Fitting a minibinder to an EnvC family protein

Greasy side chains gain from being buried, while charged groups and exposed backbone need a partner for the water they give up. The site on this target, a murein hydrolase activator EnvC family protein from Gammaproteobacteria, posed both problems at once, with valine, leucine and tyrosine lying among lysine, aspartate and arginine on its strands and loops.

Target sequence: MQPFNASDRTRQGIRIRGRAGQTVTAVGDGQVVYSGGGLTGYGNLIIVKHNDQYLSVYGFNSRLLVAEGDQVKRGQAVAEVGQAVGGGGYLLHFEIRRDGTAVDPLRYLPSRS

Starting 86-residue minibinder: DLPRRMSFQEFLRRMAEVMRRNVDNPEALRRFEAFYRQFINSGFGAEFSDPEEMIRTLYNMLRGAFGLSEEEARRVVRRFVEALAQ

Modelled complex:
């Protein structure tokens, strides 16, 4: 897993190893604000707004299962894991943003993981 | 001519200008402004590199995420494109 680094634009989140066909699930309830492949560096990308403070970002997907405007629930499948831009294995790029600023996603995950 | 590249933040800033001047839909503006406030000061460095993809994304966000009618969304897209041509 590539570690988070707030001052490094290539490390604004974490990279989680996966497998072909593995589902990507929403970390919390929210609304999809962006679902597309048009932004450089993220591949097929989803942005979910959870509330006025928190967004989550899911990059490197092979397939997008939701569209802008869709409401999602925690644990709902939103995408399938794809390959990182530039090759390599199957990875999920995952960010949490608080008030627009990337924060360490591990602080929002169970500590024993 | 449309720009070859546009950062996501500049895209949102330009969308804000057009929506504020051309949209009489308080709920859509409220939804947009809430998202815009969260994202405009971020370090999110992604860019559009294909103008057609950018325009499609604009329409989809306006209709899906912010709830504009088809007529409203088409008007915003037209004004957005017109502003880029200047």
């Amino acid at each position: 897993m590539q570690p988070f680094n707030a001052s490094d634009r290539t490390r604004q989140g974490i990279r989680i190893r996966g497998r072909a066909g593995q589902t990507v699930t929403a970390v919390g309830d929210g609304q999809v604000v962006y679902s597309g492949g048009g932004l450089t560096g993220y591949g097929n990308l989803i942005i979910v707004k959870h509330n006025d403070q928190y967004l989550s970002v899911y990059g490197f997907n092979s397939r997008l299962l939701v569209a802008e405007g869709d409401q999602v629930k925690r644990g709902q499948a939103v995408a399938e894991v794809g390959q990182a831009v530039g090759g390599g294995g199957y990875l999920l790029h995952f960010e949490i943003r608080r008030d627009g600023t990337a924060v360490d996603p591990l602080r929002y995950l169970p500590s024993r993981s | 001519d449309l720009p070859r590249r546009m950062s996501f933040q500049e895209f949102l800033r330009r969308m804000a200008e057009v929506m504020r001047r051309n949209v009489d839909n308080p709920e859509a503006l409220r939804r947009f402004e809430a998202f815009y406030r969260q994202f405009i000061n971020s370090g999110f460095g992604a860019e559009f590199s294909d103008p057609e993809e950018m325009i499609r994304t604009l329409y989809n966000m306006l209709r899906g995420a912010f709830g504009l009618s088809e007529e409203e969304a088409r008007r915003v897209v037209r004004r957005f494109v017109e502003a880029l041509a200047q």

Each mutant was made from, and compared with, the best design so far, called the baseline. All structures and shifts in binding came from computation, and none was checked by experiment.

1. Ala65Met, in the binder's third helix, lowered predicted affinity. Alanine already lay against target Val33, and methionine found no additional partner. The longer side chain may have been harder to accommodate, though the contacts gave no clear cause.

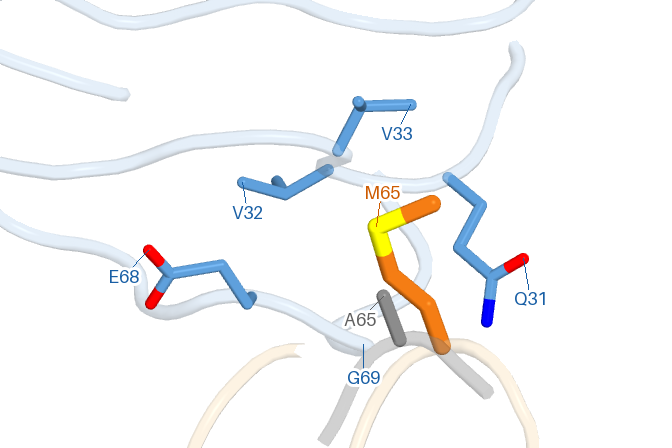
Ala65Met near target Val33 and Glu68, with the old side chain gray, the new one orange and target residues blue. Each close-up shows one of several predicted models, with close polar atoms joined by dashes; a bond that most other predictions lack is treated as absent in the text.

2. Phe44Ile underperformed in silico. From a binder loop, phenylalanine had reached target Tyr42 and Arg97, whereas isoleucine met only Tyr42. A side chain that branches right beside the backbone may have been an awkward shape here.

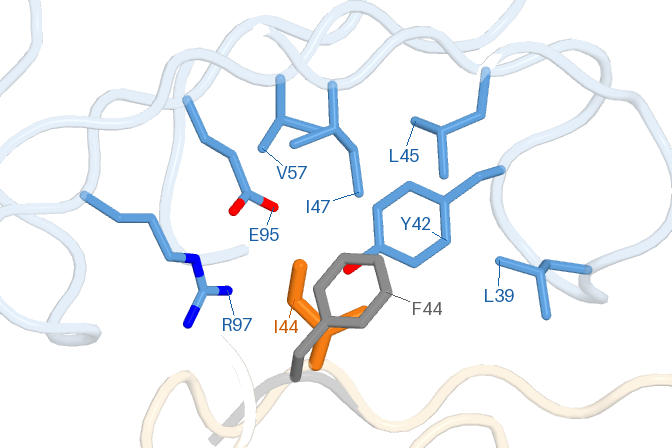
Phe44Ile among target Tyr42, Ile47 and Arg97.

3. With Phe44Trp, Ala46Arg and Ala65Leu together, predicted affinity fell sharply. The original residues had covered target Val33, Leu39, Tyr42 and Arg97, but the mutant could not be placed reliably. All three side chains grew, so crowding was plausible, with no single culprit identifiable.

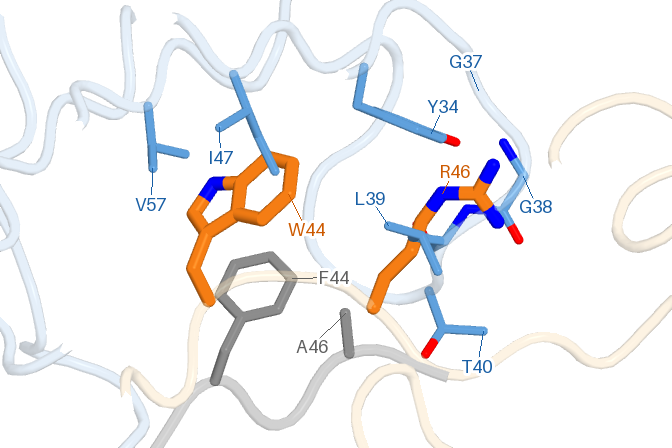
Phe44Trp and Ala46Arg, overlaid on the baseline pose, near target Leu39 and Ile47.

4. Phe39Asp underperformed the baseline in silico. This loop phenylalanine had rested on target Ile47 and Leu55, while aspartate only grazed Gly100. A short, charged group was probably a poor cover for those hydrophobic strand residues.

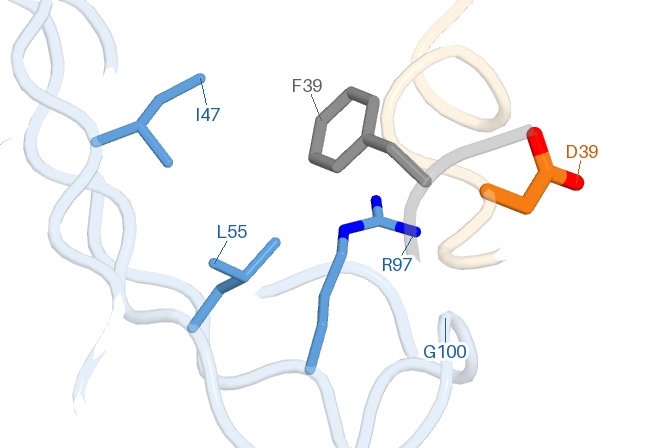
Phe39Asp beside target Ile47, Leu55 and Gly100.

5. Combining Ala34Gly, Phe48Leu and Asn60Glu reduced predicted affinity. Leucine preserved the loop's contacts with target Gly38 and Leu39, but the glutamate in helix 3 brought a negative charge close to target Glu68. Repulsion may have contributed, as may glycine's tendency to loosen a helix.

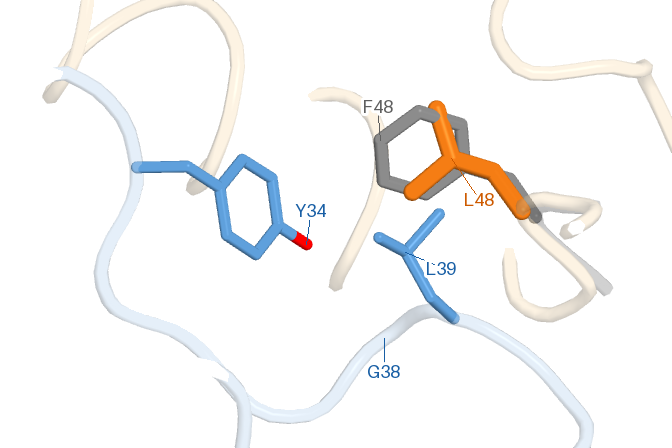
Phe48Leu with target Tyr34, Gly38 and Leu39.

6. The Phe8Ile, Ser42His and Phe48Arg mutant underperformed badly in silico. Both phenylalanines had leaned on target Leu39, and the serine on Gly100. No trustworthy arrangement emerged for the mutant, so lost hydrophobic cover around Leu39 remained only a possible explanation.

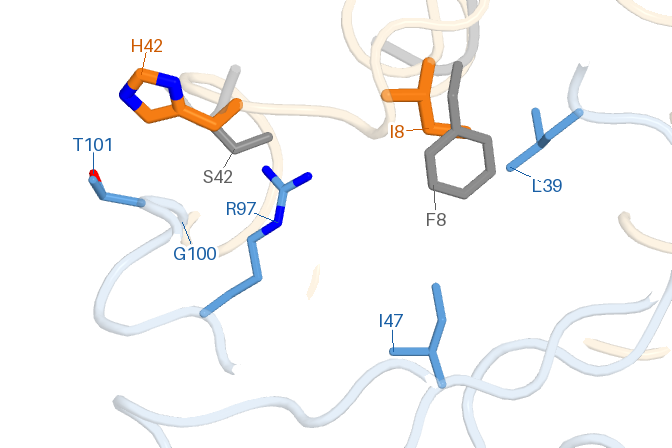
Ser42His and Phe8Ile near target Leu39, Arg97 and Gly100.

7. Ser49Asp left predicted affinity essentially unchanged. The loop serine had skimmed target Gly38 and Thr40, and aspartate settled more closely against Thr40. That extra contact apparently counted for little, and the starting design remained the baseline.

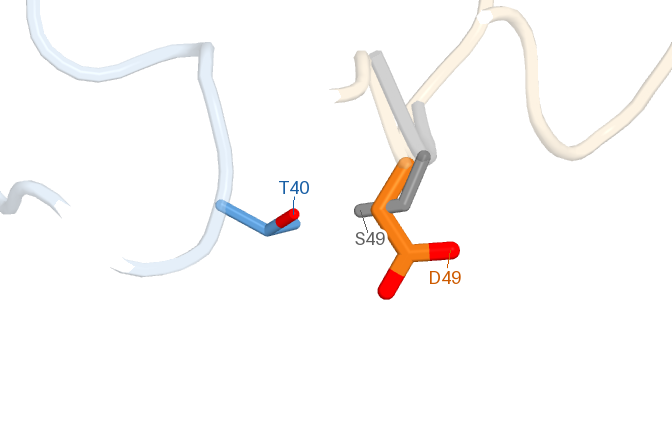
Ser49Asp next to target Thr40.

8. Ala34Ser raised predicted affinity. Alanine in helix 2 had hardly reached target Lys49 and Asp52, but serine hydrogen-bonded to both. Its small hydroxyl seemed well suited to this charged patch, even though binder Phe44 slipped away from target Arg97. The mutation was carried forward.

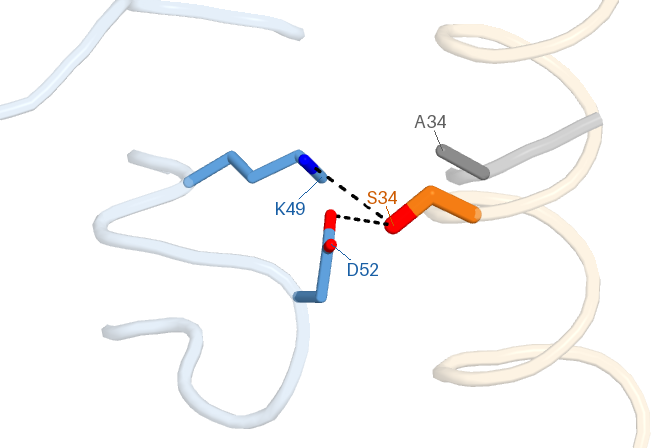
Ala34Ser with target Lys49 and Asp52.

9. Phe39Met outperformed the new baseline in silico and was kept. Methionine retained target Leu55 but gave up Ile47, which binder Phe44 picked up along with Arg97. Meanwhile, binder Gln38 lost hold of target Gln53, and binder Phe66 of target Val33. A flexible side chain that was still hydrophobic may have let the loop settle better.

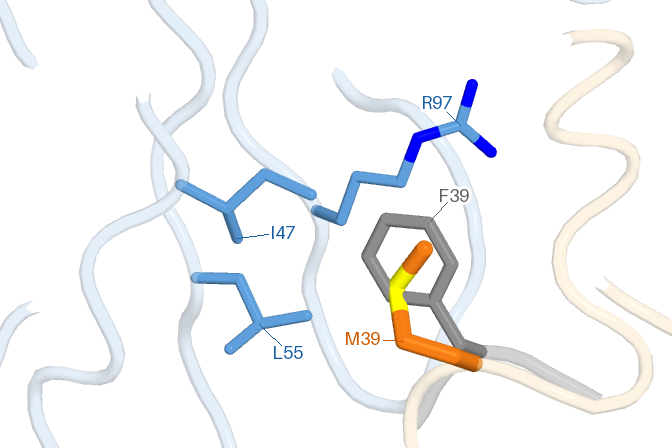
Phe39Met beside target Ile47, Leu55 and Arg97.

10. Predicted affinity fell steeply with Gln38His. From helix 2, glutamine had hydrogen-bonded to target Lys49 and the backbone of Asn51 and Asp52. Histidine kept only the Asp52 bond, although it lay along target residues Asp52 through Leu55. Perhaps its rigid, polar ring was partly buried without enough bonding to compensate.

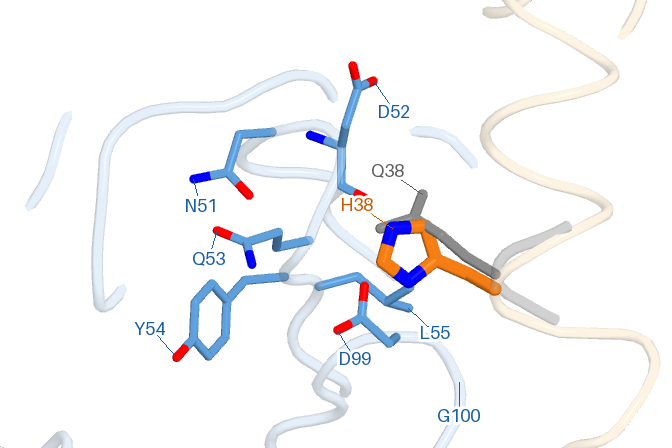
Gln38His alongside target Asn51 through Leu55.

11. Met39Pro, Phe44Leu and Thr57Ser jointly caused a large fall in predicted affinity. Proline abandoned target Leu55, leucine held Tyr42 but not Ile47 or Arg97, and the serine in helix 3 scarcely reached Tyr34. Binder Gln38 and Ser42 also lost hydrogen bonds. The losses were too widespread to assign to one mutation.

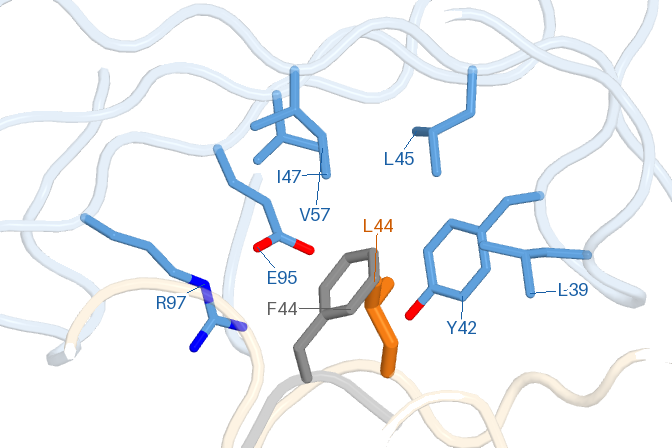
Phe44Leu among target Tyr42, Ile47 and Arg97.

12. Gly45Pro performed on a par with the baseline in silico. Proline rested against target Tyr42, which glycine had only brushed. The loop appeared to tolerate a stiffer residue without profiting from it, and the mutation was not kept.

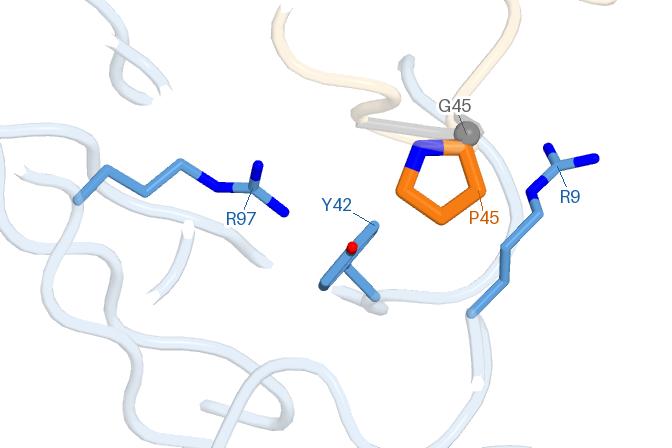
Gly45Pro near target Arg9, Tyr42 and Arg97.

13. Phe35Trp underperformed by a wide margin in silico. Phenylalanine in helix 2 had bridged target Val33 and Leu55, while tryptophan held only Val33. The larger ring system probably could not lie the same way across this hydrophobic patch.

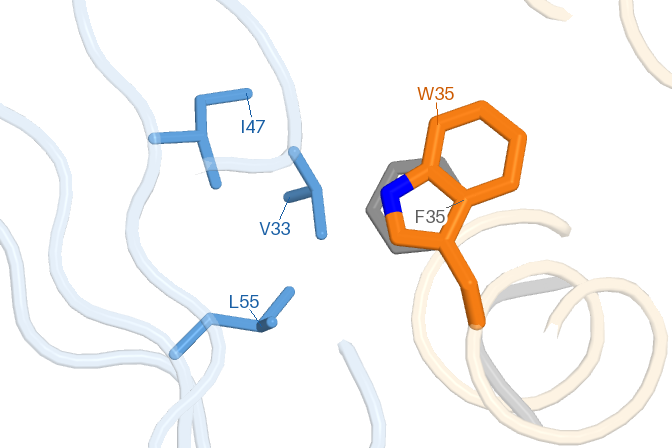
Phe35Trp with target Val33, Ile47 and Leu55.

14. For Gln38Ala, Ser42Leu and Gly64Leu, predicted affinity dropped heavily. Alanine could not supply glutamine's side-chain hydrogen bonds, and the leucines added bulk where serine had met target Arg97 and Gly100 and glycine had skirted Gln31, Glu68 and Gly69. Without a dependable model of the complex, the cause stayed uncertain.

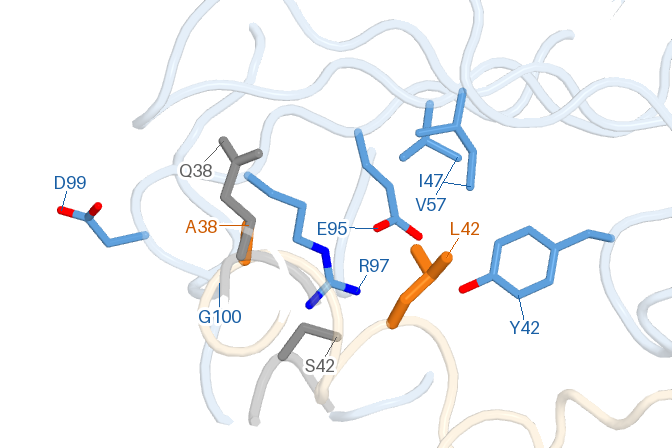
Gln38Ala and Ser42Leu near target Arg97, Asp99 and Gly100.

15. The Phe35Asn, Gln38Asn and Glu47Lys mutant strongly underperformed in silico. Binder Asn35 gained a hydrogen bond to target Lys49 but lost Leu55, and binder Asn38 bonded only to the target's Asp52 backbone. Lysine preserved the loop's backbone bonds to target Thr40. This suggested, without isolating it, that the trouble lay in helix 2.

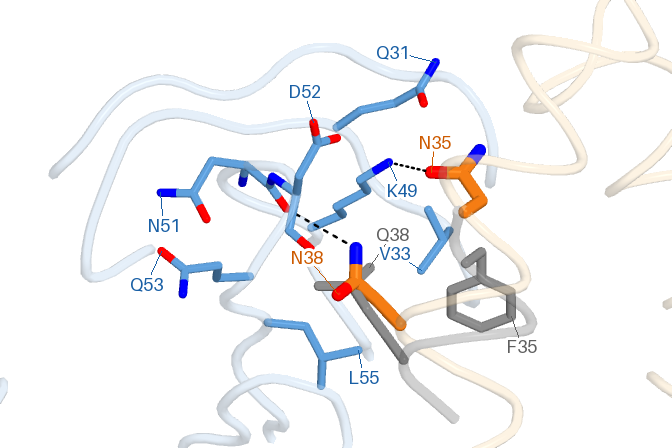
Gln38Asn and Phe35Asn beside target Val33, Lys49, Asp52 and Leu55.

16. Phe44Leu alone left predicted affinity about level and was not adopted. Leucine stayed against target Tyr42, added a backbone hydrogen bond to it, and exchanged Ile47 and Arg97 for Val57. An aromatic ring therefore seemed dispensable, and the fall in mutant 11 probably involved the accompanying mutations.

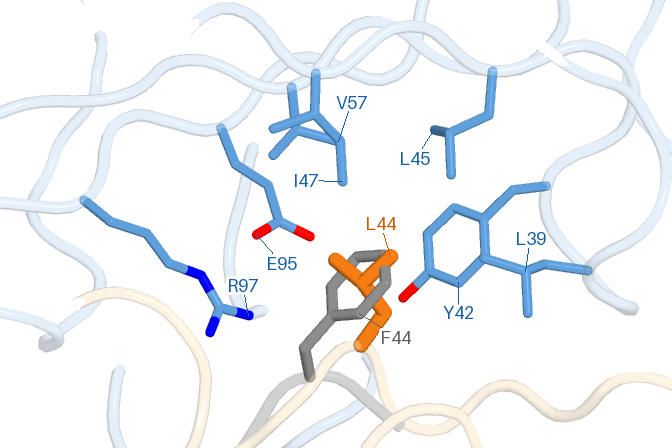
Phe44Leu with target Tyr42, Val57 and Arg97.

17. Ser34Ala, Phe44Val and Phe48Leu sent predicted affinity far below the baseline. Alanine erased serine's bonds to target Lys49 and Asp52, valine reached only Tyr42, and leucine maintained contact with Gly38 and Leu39. Binder Phe35 also left target Leu55, and binder Gln38 lost its bonds to target Lys49 and Asn51. New contacts elsewhere apparently could not offset this.

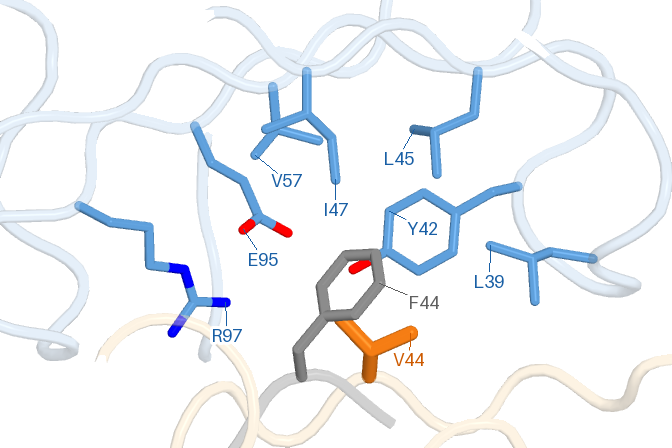
Phe44Val among target Tyr42, Ile47 and Val57.

18. Gln38Leu, Ile40Pro and Phe44Leu together outperformed the baseline in silico and were kept. Binder Leu38 traded glutamine's hydrogen bonds for broad contact with target Lys49, Asp52, Gln53, Leu55 and Asp99. The loop proline met target Arg97, where isoleucine had lacked a steady partner, and binder Leu44 again engaged target Tyr42 and Val57. Even charged residues offer carbon-rich surfaces, which may explain the fit. Since Phe44Leu alone had been neutral, the gain probably required one or both of the other mutations.

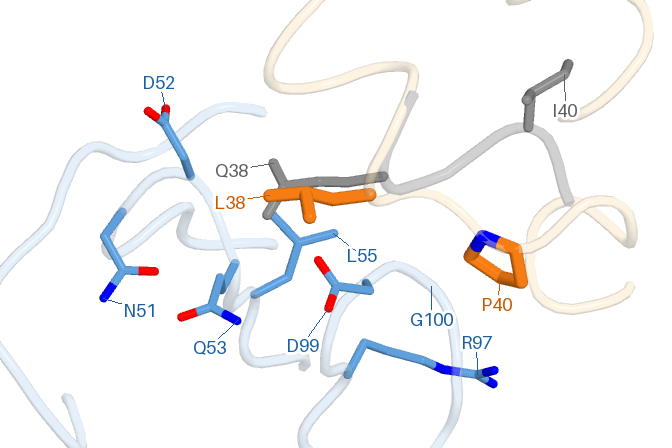
Gln38Leu and Ile40Pro near target Asp52, Leu55, Arg97 and Asp99.

Mutant 18 was the best design overall, carrying Ala34Ser, Gln38Leu, Phe39Met, Ile40Pro and Phe44Leu. It far outperformed the starting design in silico, and its interface was modelled with confidence.

Final sequence: DLPRRMSFQEFLRRMAEVMRRNVDNPEALRRFESFYRLMPNSGLGAEFSDPEEMIRTLYNMLRGAFGLSEEEARRVVRRFVEALAQ

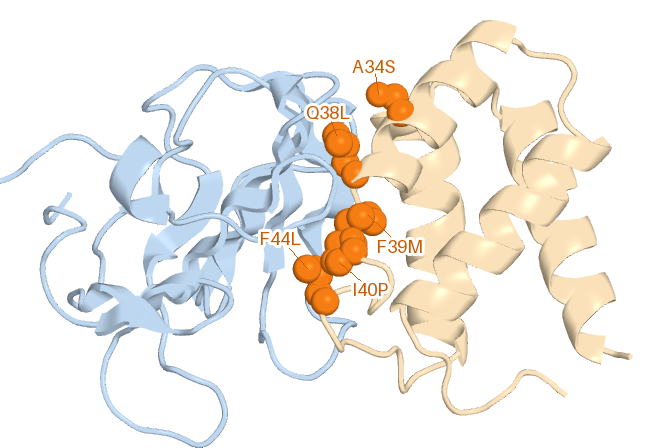
The final complex, with the target pale blue, the binder pale orange and side chains that differ from the start as orange spheres.

The predictions favored a binder that covered the target's hydrophobic strands with helix 2 and the following loop. In the helix, that meant serine at 34 to bond with target Lys49 and Asp52, and phenylalanine at 35 to span target Val33 and Leu55. Binder position 38 accepted either a hydrogen-bonding glutamine or, alongside Pro40 and Leu44, a broadly packed leucine. In the loop, the models preferred flexible, hydrophobic methionine at 39 and phenylalanine or leucine at 44. Binder Phe8 and Phe48 on target Leu39, and the backbone bonds from binder position 47 to target Thr40, persisted in the final design, though none was tested alone.

The predictions disfavored tryptophan at binder position 35, histidine at 38, aspartate at 39, isoleucine at 44 and methionine at 65, and, less certainly, an acidic residue near target Glu68. Overall, they favored moderately sized, well-fitted hydrophobic side chains over added bulk, with a small hydrogen-bonding group facing the charged patch.